The target is the PucR C-terminal helix-turn-helix domain-containing protein from Lactobacillaceae.

Target sequence: MKKLSRVQDSRLYPEEMDQLLENHEMFETIREFFRQNESVKKTSQALITHPNTVRYRLEMIYKRTGLDYRLTNDKFLIYIAFIKKLLAKVNNE

Starting nanobody, numbered sequentially along the chain: QVQLQESGGGLVQAGGSLRLSCAASGSISSILSMGWYRQAPGKQRELVAAINRRGRAVYANSVKGRFTISRDNAANTVYLQMNSLKPEDTAVYYCNVFASLSSSSFRDYWGQGTQVTVSS

Backbone model:
């Protein structure tokens, strides 16, 4: 059990992603971005916000963590951090 | 506080080159990334290129292969080499610095902007 939880350690991605995902609006934006097949327009519609707000939040991922949501490898790491956060919420209930 | 001095820009024919520079001074140890945004009339300001303190660069898809961002760490200066310029690159280019004020507080600093005009 402990070894499996350590495989999900934040060392797989910059730890700043965990801090970023504590913000509710950032978490929801990342969730919807992946749900909407990485469409900024559809994400903004789902969140009932302006597309520029979504772009700003996605740029903040790079500014805070160095991960670029437009690069395939970086999207993978962003998604791993998101899934780890989502699983942590489920396990604490 | 971070102060920015940007230079470069001007008028150039399509296919030409320009090099922008931006020197940062002040609280430079708090800088997380430096880069360039641009804004054309009637459009939103968009990221062109940025480089973080580890030297990792990112580019807008529209400029990849044509623009190169680099940093002179000794001078705390960021450069944007713009090659194969197109009329679509015409915009005001702004130097941007993103800095940490605390563990949970961050701030963008902006240059005054420099006009880049690419004639056909």
């Amino acid at each position: 059990m402990k070894k499996l939880s350590r495989v999900q350690d934040s060392r797989l991605y910059p730890e700043e992603m965990d801090q970023l995902l504590e913000n509710h609006e950032m978490f929801e934006t990342i969730r919807e971005f992946f749900r909407q097949n990485e469409s900024v327009k559809k994400t903004s519609q789902a969140l009932i916000t302006h597309p520029n707000t979504v772009r700003y939040r996605l740029e903040m991922i790079y500014k805070r963590t160095g991960l670029d949501y437009r690069l395939t490898n970086d999207k993978f790491l962003i998604y791993i951090a998101f899934i780890k956060k989502l699983l942590a919420k489920v396990n604490n209930e | 506080q971070v102060q920015l001095q940007e230079s470069g820009g001007g008028l150039v024919q399509a296919g030409g080159s320009l090099r922008l520079s931006c020197a940062a001074s002040g609280s430079i140890s708090s800088i997380l990334s430096m880069g360039w945004y641009r804004q054309a009339p009637g459009k939103q300001r968009e990221l062109v290129a940025a480089i973080n303190r580890r030297g990792r660069a990112v580019y807008a898809n529209s400029v990849k292969g044509r623009f190169t961002i680099s940093r002179d760490n000794a001078a705390n200066t960021v450069y944007l080499q713009m090659n194969s310029l197109k009329p679509e690159d015409t915009a005001v280019y702004y130097c941007n610095v993103f800095a940490s004020l605390s563990s949970s507080s961050f701030r963008d600093y902006w240059g005054q902007g420099t006009q880049v005009t690419v004639s056909s």

Every structure and every change in binding here is a computed prediction, not a measurement.

With R56Y in CDR2 and N96G in CDR3, the nanobody is predicted to grip the target worse than the starting design does. The substitutions trade a positive charge for an aromatic ring and remove a small polar side chain. Neither design settles into a reliable pose, so contacts cannot explain the difference. The starting sequence remains the working design.

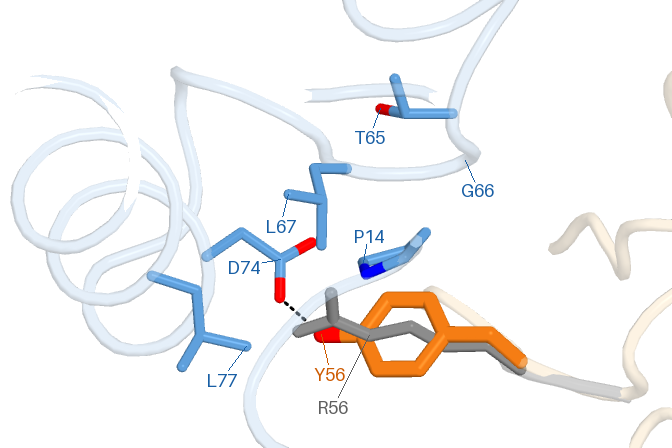
R56Y near the target's Thr65, Gly66 and Leu67, with the old binder laid onto the new pose; old side chains are gray, new ones orange and target residues blue. Each close-up shows one of several predicted models, with close polar atoms joined by dashes; the description keeps to bonds found in a majority of the models.

The next variant carries F98L and F106I, and its predicted binding is diminished. Both CDR3 rings give way to aliphatic side chains, which keeps the loop hydrophobic, but the placement on the target stays uncertain. Both phenylalanines are retained.

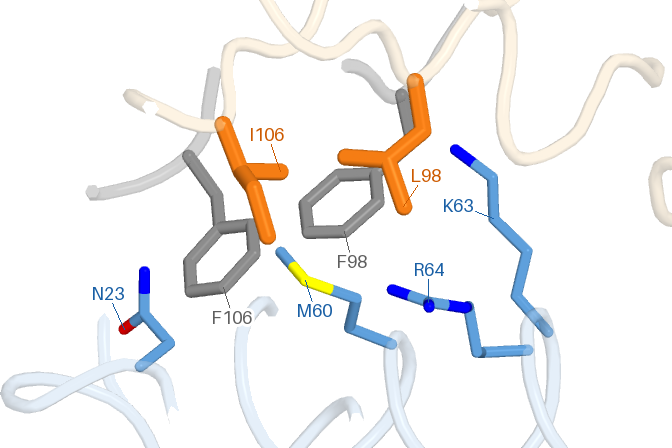
F98L and F106I with the target's Asn23, Met60, Lys63 and Arg64, the old binder laid onto the new pose.

Next to the working design, the L32I and A50S variant binds worse in the model. These are modest changes, a shifted branch in CDR1 and an added hydroxyl in CDR2. There is still no dependable interface to interpret, and the pair is dropped.

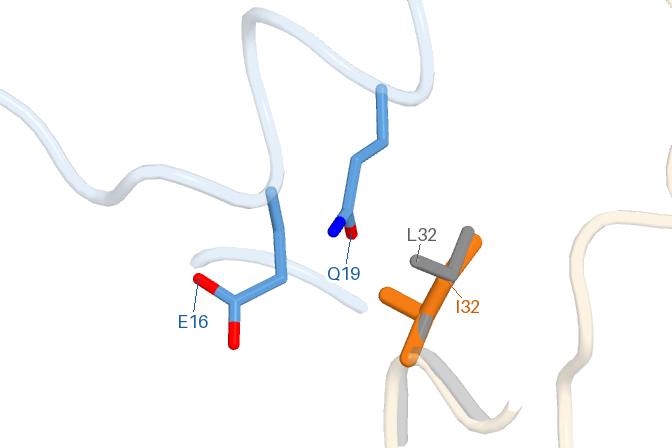
L32I with the target's Glu16 and Gln19, the old binder laid onto the new pose.

After I51V and R56S, predicted affinity is reduced. Both shorten CDR2 side chains, and the second also removes a charge. The binding mode remains unresolved, so the cause is unclear and neither is kept.

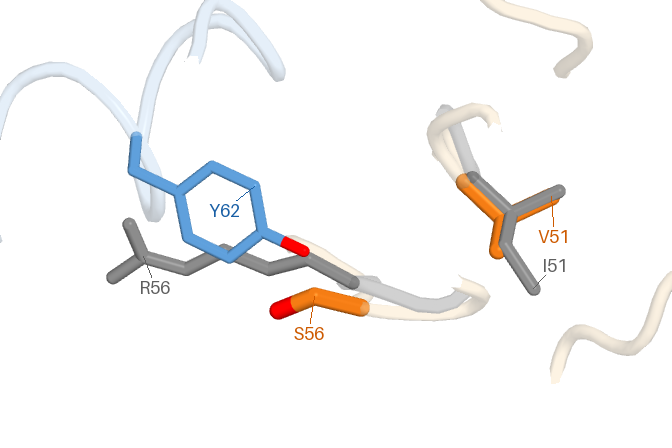
R56S and I51V with the target's Tyr62, the old binder laid onto the new pose.

With F98I and F106Y, the binder is expected to bind less tightly. This time CDR3 keeps a ring at 106, now tipped with a hydroxyl, and gets a branched side chain at 98. Again no trustworthy pose emerges, and the starting sequence stands.

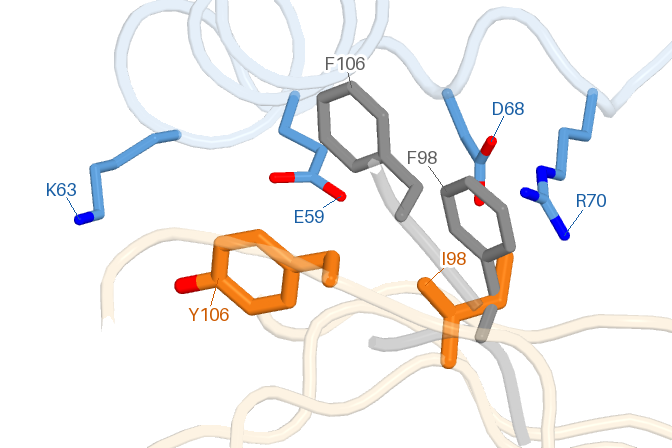
F98I and F106Y with the target's Glu59, Lys63, Asp68 and Arg70, the old binder laid onto the new pose.

V58P and F106M together give a nanobody predicted to grip the target better, and a well-defined pose appears. In CDR2, Pro58 rests against the target's Tyr62, while Met106 in CDR3 only grazes the target's Arg64. Proline restricts the backbone and stacks well on aromatic rings, which may help, though the two substitutions cannot be credited separately. This becomes the working design.

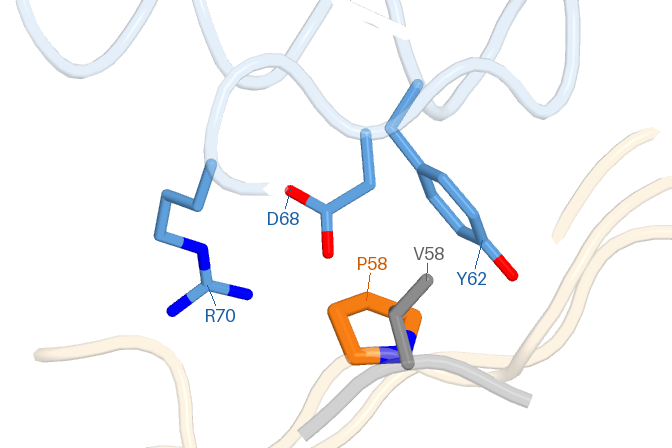
V58P with the target's Tyr62, Asp68 and Arg70.

Introduce S33W and N52Q, and modelled binding is diminished. In the working design, Ser33 of CDR1 lies against the target's Lys63. Asn52 of CDR2 hydrogen-bonds to the target backbone at Tyr62 and Lys63, makes another bond to Tyr62 through its own backbone, and touches Gly66. The variant has no clear pose. Tryptophan may crowd this close approach, or glutamine's extra carbon may misplace the amide. Both are discarded.

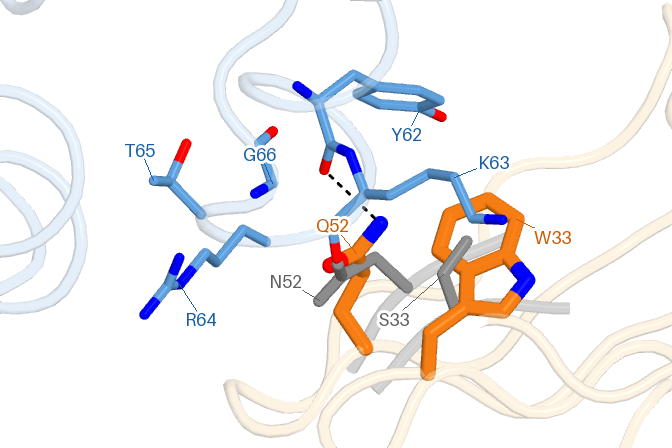
N52Q and S33W beside the target's stretch from Tyr62 to Gly66.

Compared with the working design, the Y59L and F98Y variant is predicted to bind far worse. The binder's Tyr59, in CDR2, has no consistent target contact, whereas Phe98 nestles against the target's Met60, Lys63 and Arg64. A hydroxyl could be awkward in that packing, or Tyr59 could be supporting the nanobody's own structure. With the pose now uncertain, neither idea can be confirmed, and the working design stays.

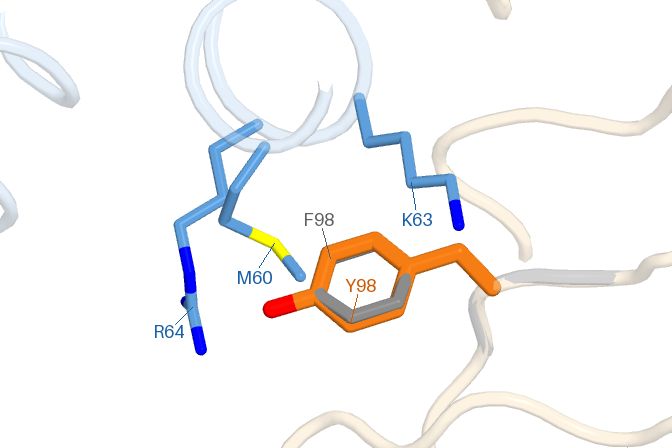
F98Y with the target's Met60, Lys63 and Arg64, the variant laid onto the earlier design's pose.

Predicted affinity after L32Q and I51L is sharply reduced. The binder's Leu32 only brushes the target's Lys63 and Arg64, and Ile51 only brushes Tyr62, yet the variant loses its defined pose. Such light contacts do not account for so large a drop; these residues may help shape their loops. Both are left as they were.

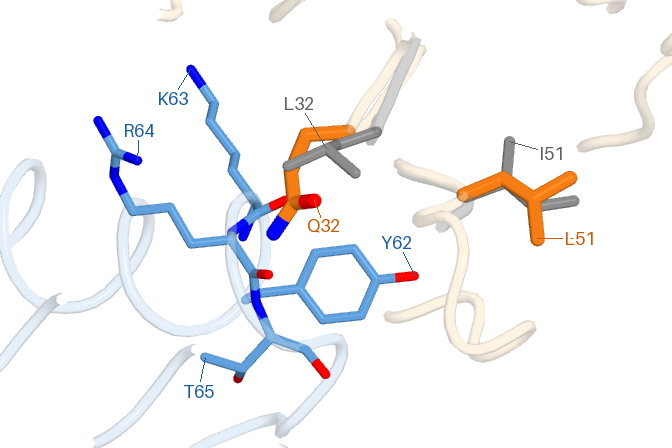
L32Q and I51L beside the target's Tyr62 to Thr65, the variant laid onto the earlier design's pose.

With F98D and M106F, the binder is expected to bind less tightly. Aspartate might seem a natural partner for the target's Lys63 and Arg64, but no reliable pose forms to show such a pairing. Phe98 also covers the target's Met60, where burying a charge would probably be costly. Restoring Phe106, in place of a methionine that hardly reaches Arg64, may contribute too. The pair is set aside.

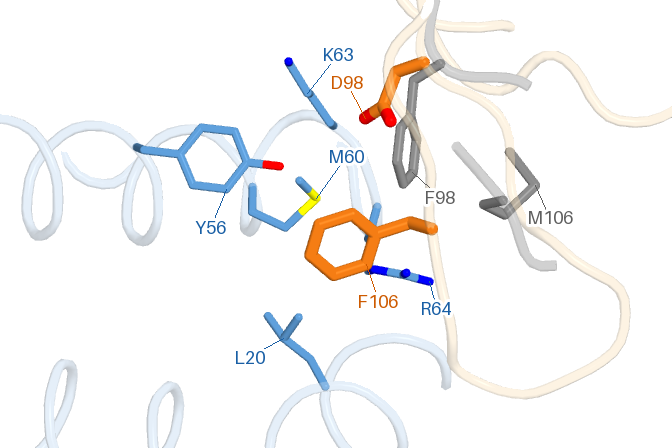
F98D and M106F with the target's Leu20, Tyr56, Met60, Lys63 and Arg64, the variant laid onto the earlier design's pose.

Pairing Y59L with F98L yields a nanobody that grips the target far worse in the prediction. Leucine keeps position 98 hydrophobic, but the packing on the target's Met60, Lys63 and Arg64 can no longer be placed with confidence. Both variants containing Y59L drop steeply, which casts suspicion on it, although each also replaces Phe98. Neither substitution goes forward.

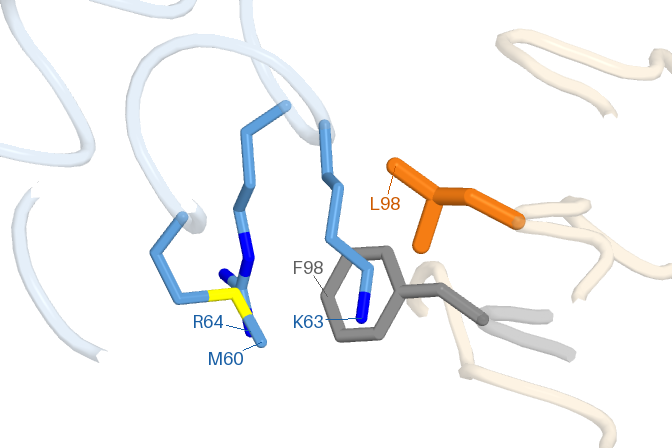
F98L with the target's Met60, Lys63 and Arg64.

In the N52L and R56I variant, computed binding is greatly diminished and the pose becomes indeterminate. Leucine is close to asparagine in size but cannot make its side-chain hydrogen bonds to the target backbone, a plausible source of the loss. The binder's Arg56, which leans on the target's Leu71, changes at the same time and may share the blame. The working design is unchanged.

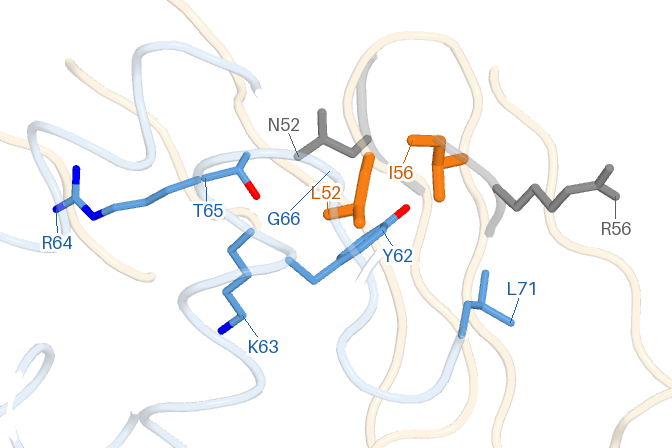
N52L and R56I with the target's Tyr62 to Gly66 and Leu71, the variant laid onto the earlier design's pose.

Set against the working design, the F98V and M106W variant is predicted to bind far better. Where Met106 merely skimmed the target's Arg64, Trp106 spreads across Leu20, Asn23, Met26 and Met60 and hydrogen-bonds to Tyr56. An indole suits this largely hydrophobic patch, offering both a broad face and an NH donor. Val98 keeps the contact with Met60 but gives up those Phe98 made with Lys63 and Arg64.

The whole pose shifts. In the framework, Tyr37 now meets the target's Lys63, and Leu47 meets Glu59 and Tyr62. Meanwhile, the binder's Ser33 stops packing against Lys63, Ala50 leaves Tyr62, and Asn52 loses its backbone bond to Tyr62. The smaller valine may make room for this arrangement, but neither substitution is tested alone. Both enter the working design.

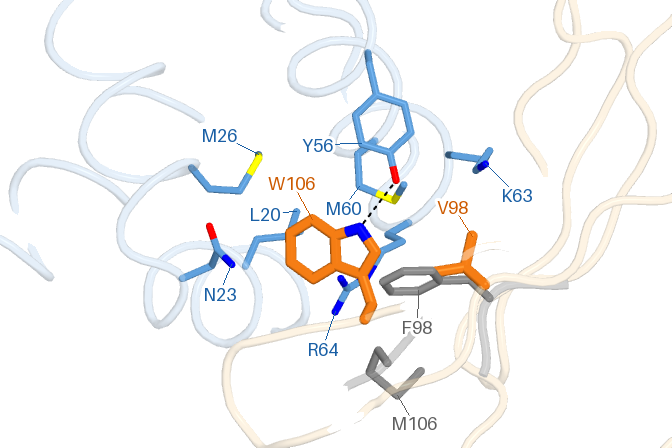
M106W and F98V with the target's Leu20, Asn23, Met26, Tyr56, Met60, Lys63 and Arg64, the old binder laid onto the new pose.

With S33Y and R56N, predicted affinity is strongly reduced. In the current pose, the binder's Ser33 sits just within reach of the target's Lys63 and Arg64, while Arg56 touches Pro14 and forms a salt bridge with Glu16. The variant has no settled pose. Both large rings tried at 33 appear in weaker variants, hinting at limited room, though the change at 56 clouds the picture. Neither is adopted.

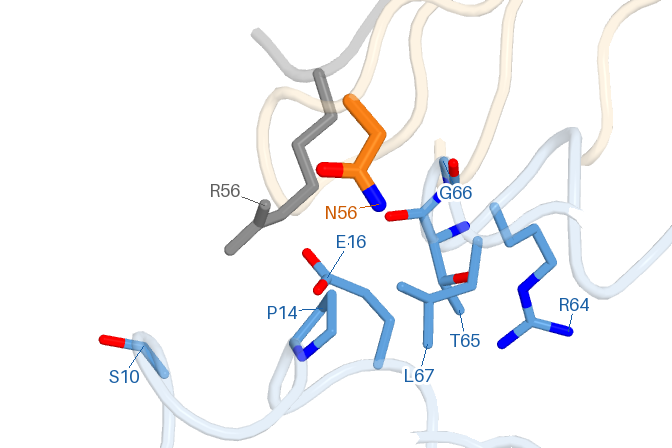
R56N with the target's Pro14, Glu16 and Arg64 to Leu67, the variant laid onto the earlier design's pose.

With S104L and S105H in CDR3, the binder is expected to bind much less tightly. Ser104 lies against the target's Glu22 and hydrogen-bonds through its backbone to Asn23, which Ser105 lightly touches. No convincing pose survives the change. Bulkier side chains may keep this stretch, right beside Trp106, from approaching the polar surface closely. The serines stay.

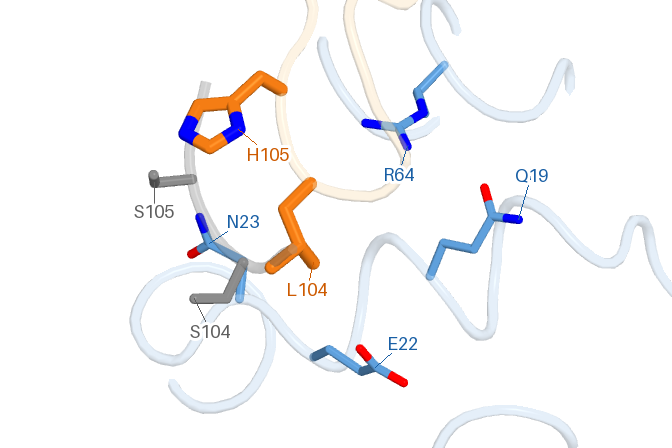
S104L and S105H with the target's Gln19, Glu22, Asn23 and Arg64.

R56L combined with P58V makes the nanobody grip the target better in the model. Leu56 rests on the target's Thr65, replacing arginine's contact with Pro14 and its salt bridge to Glu16. Val58, the original residue, keeps the contact with Tyr62 but not proline's contacts with Lys63 and Gly66. The binder's Asp108 also loses a salt bridge to Lys63.

These contacts do not readily explain the gain. Exposed salt bridges can be worth little, and leucine or the restored valine may let CDR2 sit more comfortably. Evidently the bridge from position 56 is dispensable here. This variant becomes the working design.

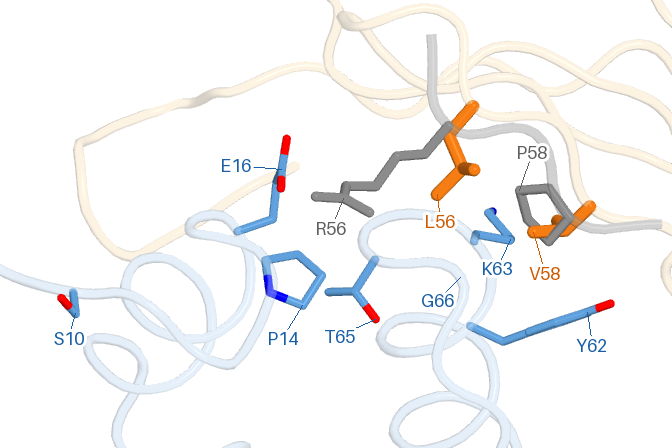
P58V and R56L with the target's Pro14, Glu16, Tyr62, Lys63, Thr65 and Gly66.

Make R54K and W106F, and predicted binding is greatly diminished. In CDR2, Lys54 keeps arginine's salt bridge to the target's Glu16 and adds one to Glu15. Phe106 still covers the target's Leu20, Asn23, Met26 and Met60, but loses the hydrogen bond to Tyr56, and the pose shifts. The missing donor and smaller ring are the likelier cause, although the lysine cannot be cleared. Both are rejected.

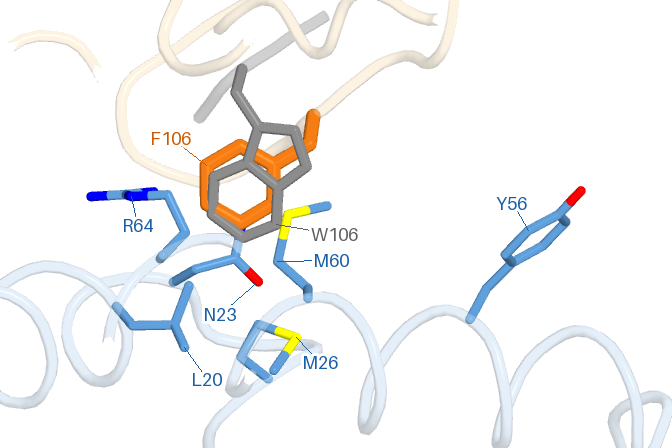
W106F with the target's Leu20, Asn23, Met26, Tyr56, Met60 and Arg64.

The best design overall carries R56L, F98V and F106W relative to the start. It is predicted to bind far better than the starting nanobody, with a confidently modelled interface.

Final sequence: QVQLQESGGGLVQAGGSLRLSCAASGSISSILSMGWYRQAPGKQRELVAAINRRGLAVYANSVKGRFTISRDNAANTVYLQMNSLKPEDTAVYYCNVVASLSSSSWRDYWGQGTQVTVSS

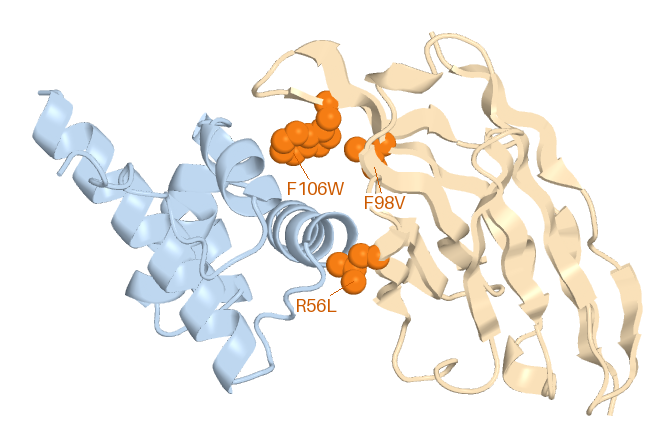
The final complex, with the target in pale blue, the binder in pale orange and side chains that differ from the start as orange spheres.

The predictions favor a binder that covers the target's Leu20, Asn23, Met26 and Met60 with a large ring while hydrogen-bonding to Tyr56. Tryptophan at 106 does both, with a compact valine at 98 alongside it on Met60. Nearby, the binder's Asp108 also bonds to Tyr56, and a small Ser104 fits against Glu22 and Asn23.

Along the target's Glu59 to Thr65, the models favor nonpolar packing mixed with well-placed polar groups. The binder's Leu47 and Val58 meet Tyr62, Ala50 meets Lys63, Leu32 meets Arg64, and Leu56 meets Thr65. Hydrogen bonds run from the binder's Tyr37 to Glu59 and Lys63, from Asn96 to Lys63, from Asn52 to the Arg64 backbone, and from the Tyr59 backbone to Tyr62. Arg54 supplies a positive charge for the target's Glu16.

Because substitutions come in pairs, the warnings are tentative. The predictions disfavor large rings at 33, bulk at 104 and 105, a charge or hydroxyl at 98, replacing Asn52 or Tyr59, and trading Trp106 for phenylalanine. An extra salt bridge, in these models, is no guarantee of tighter binding.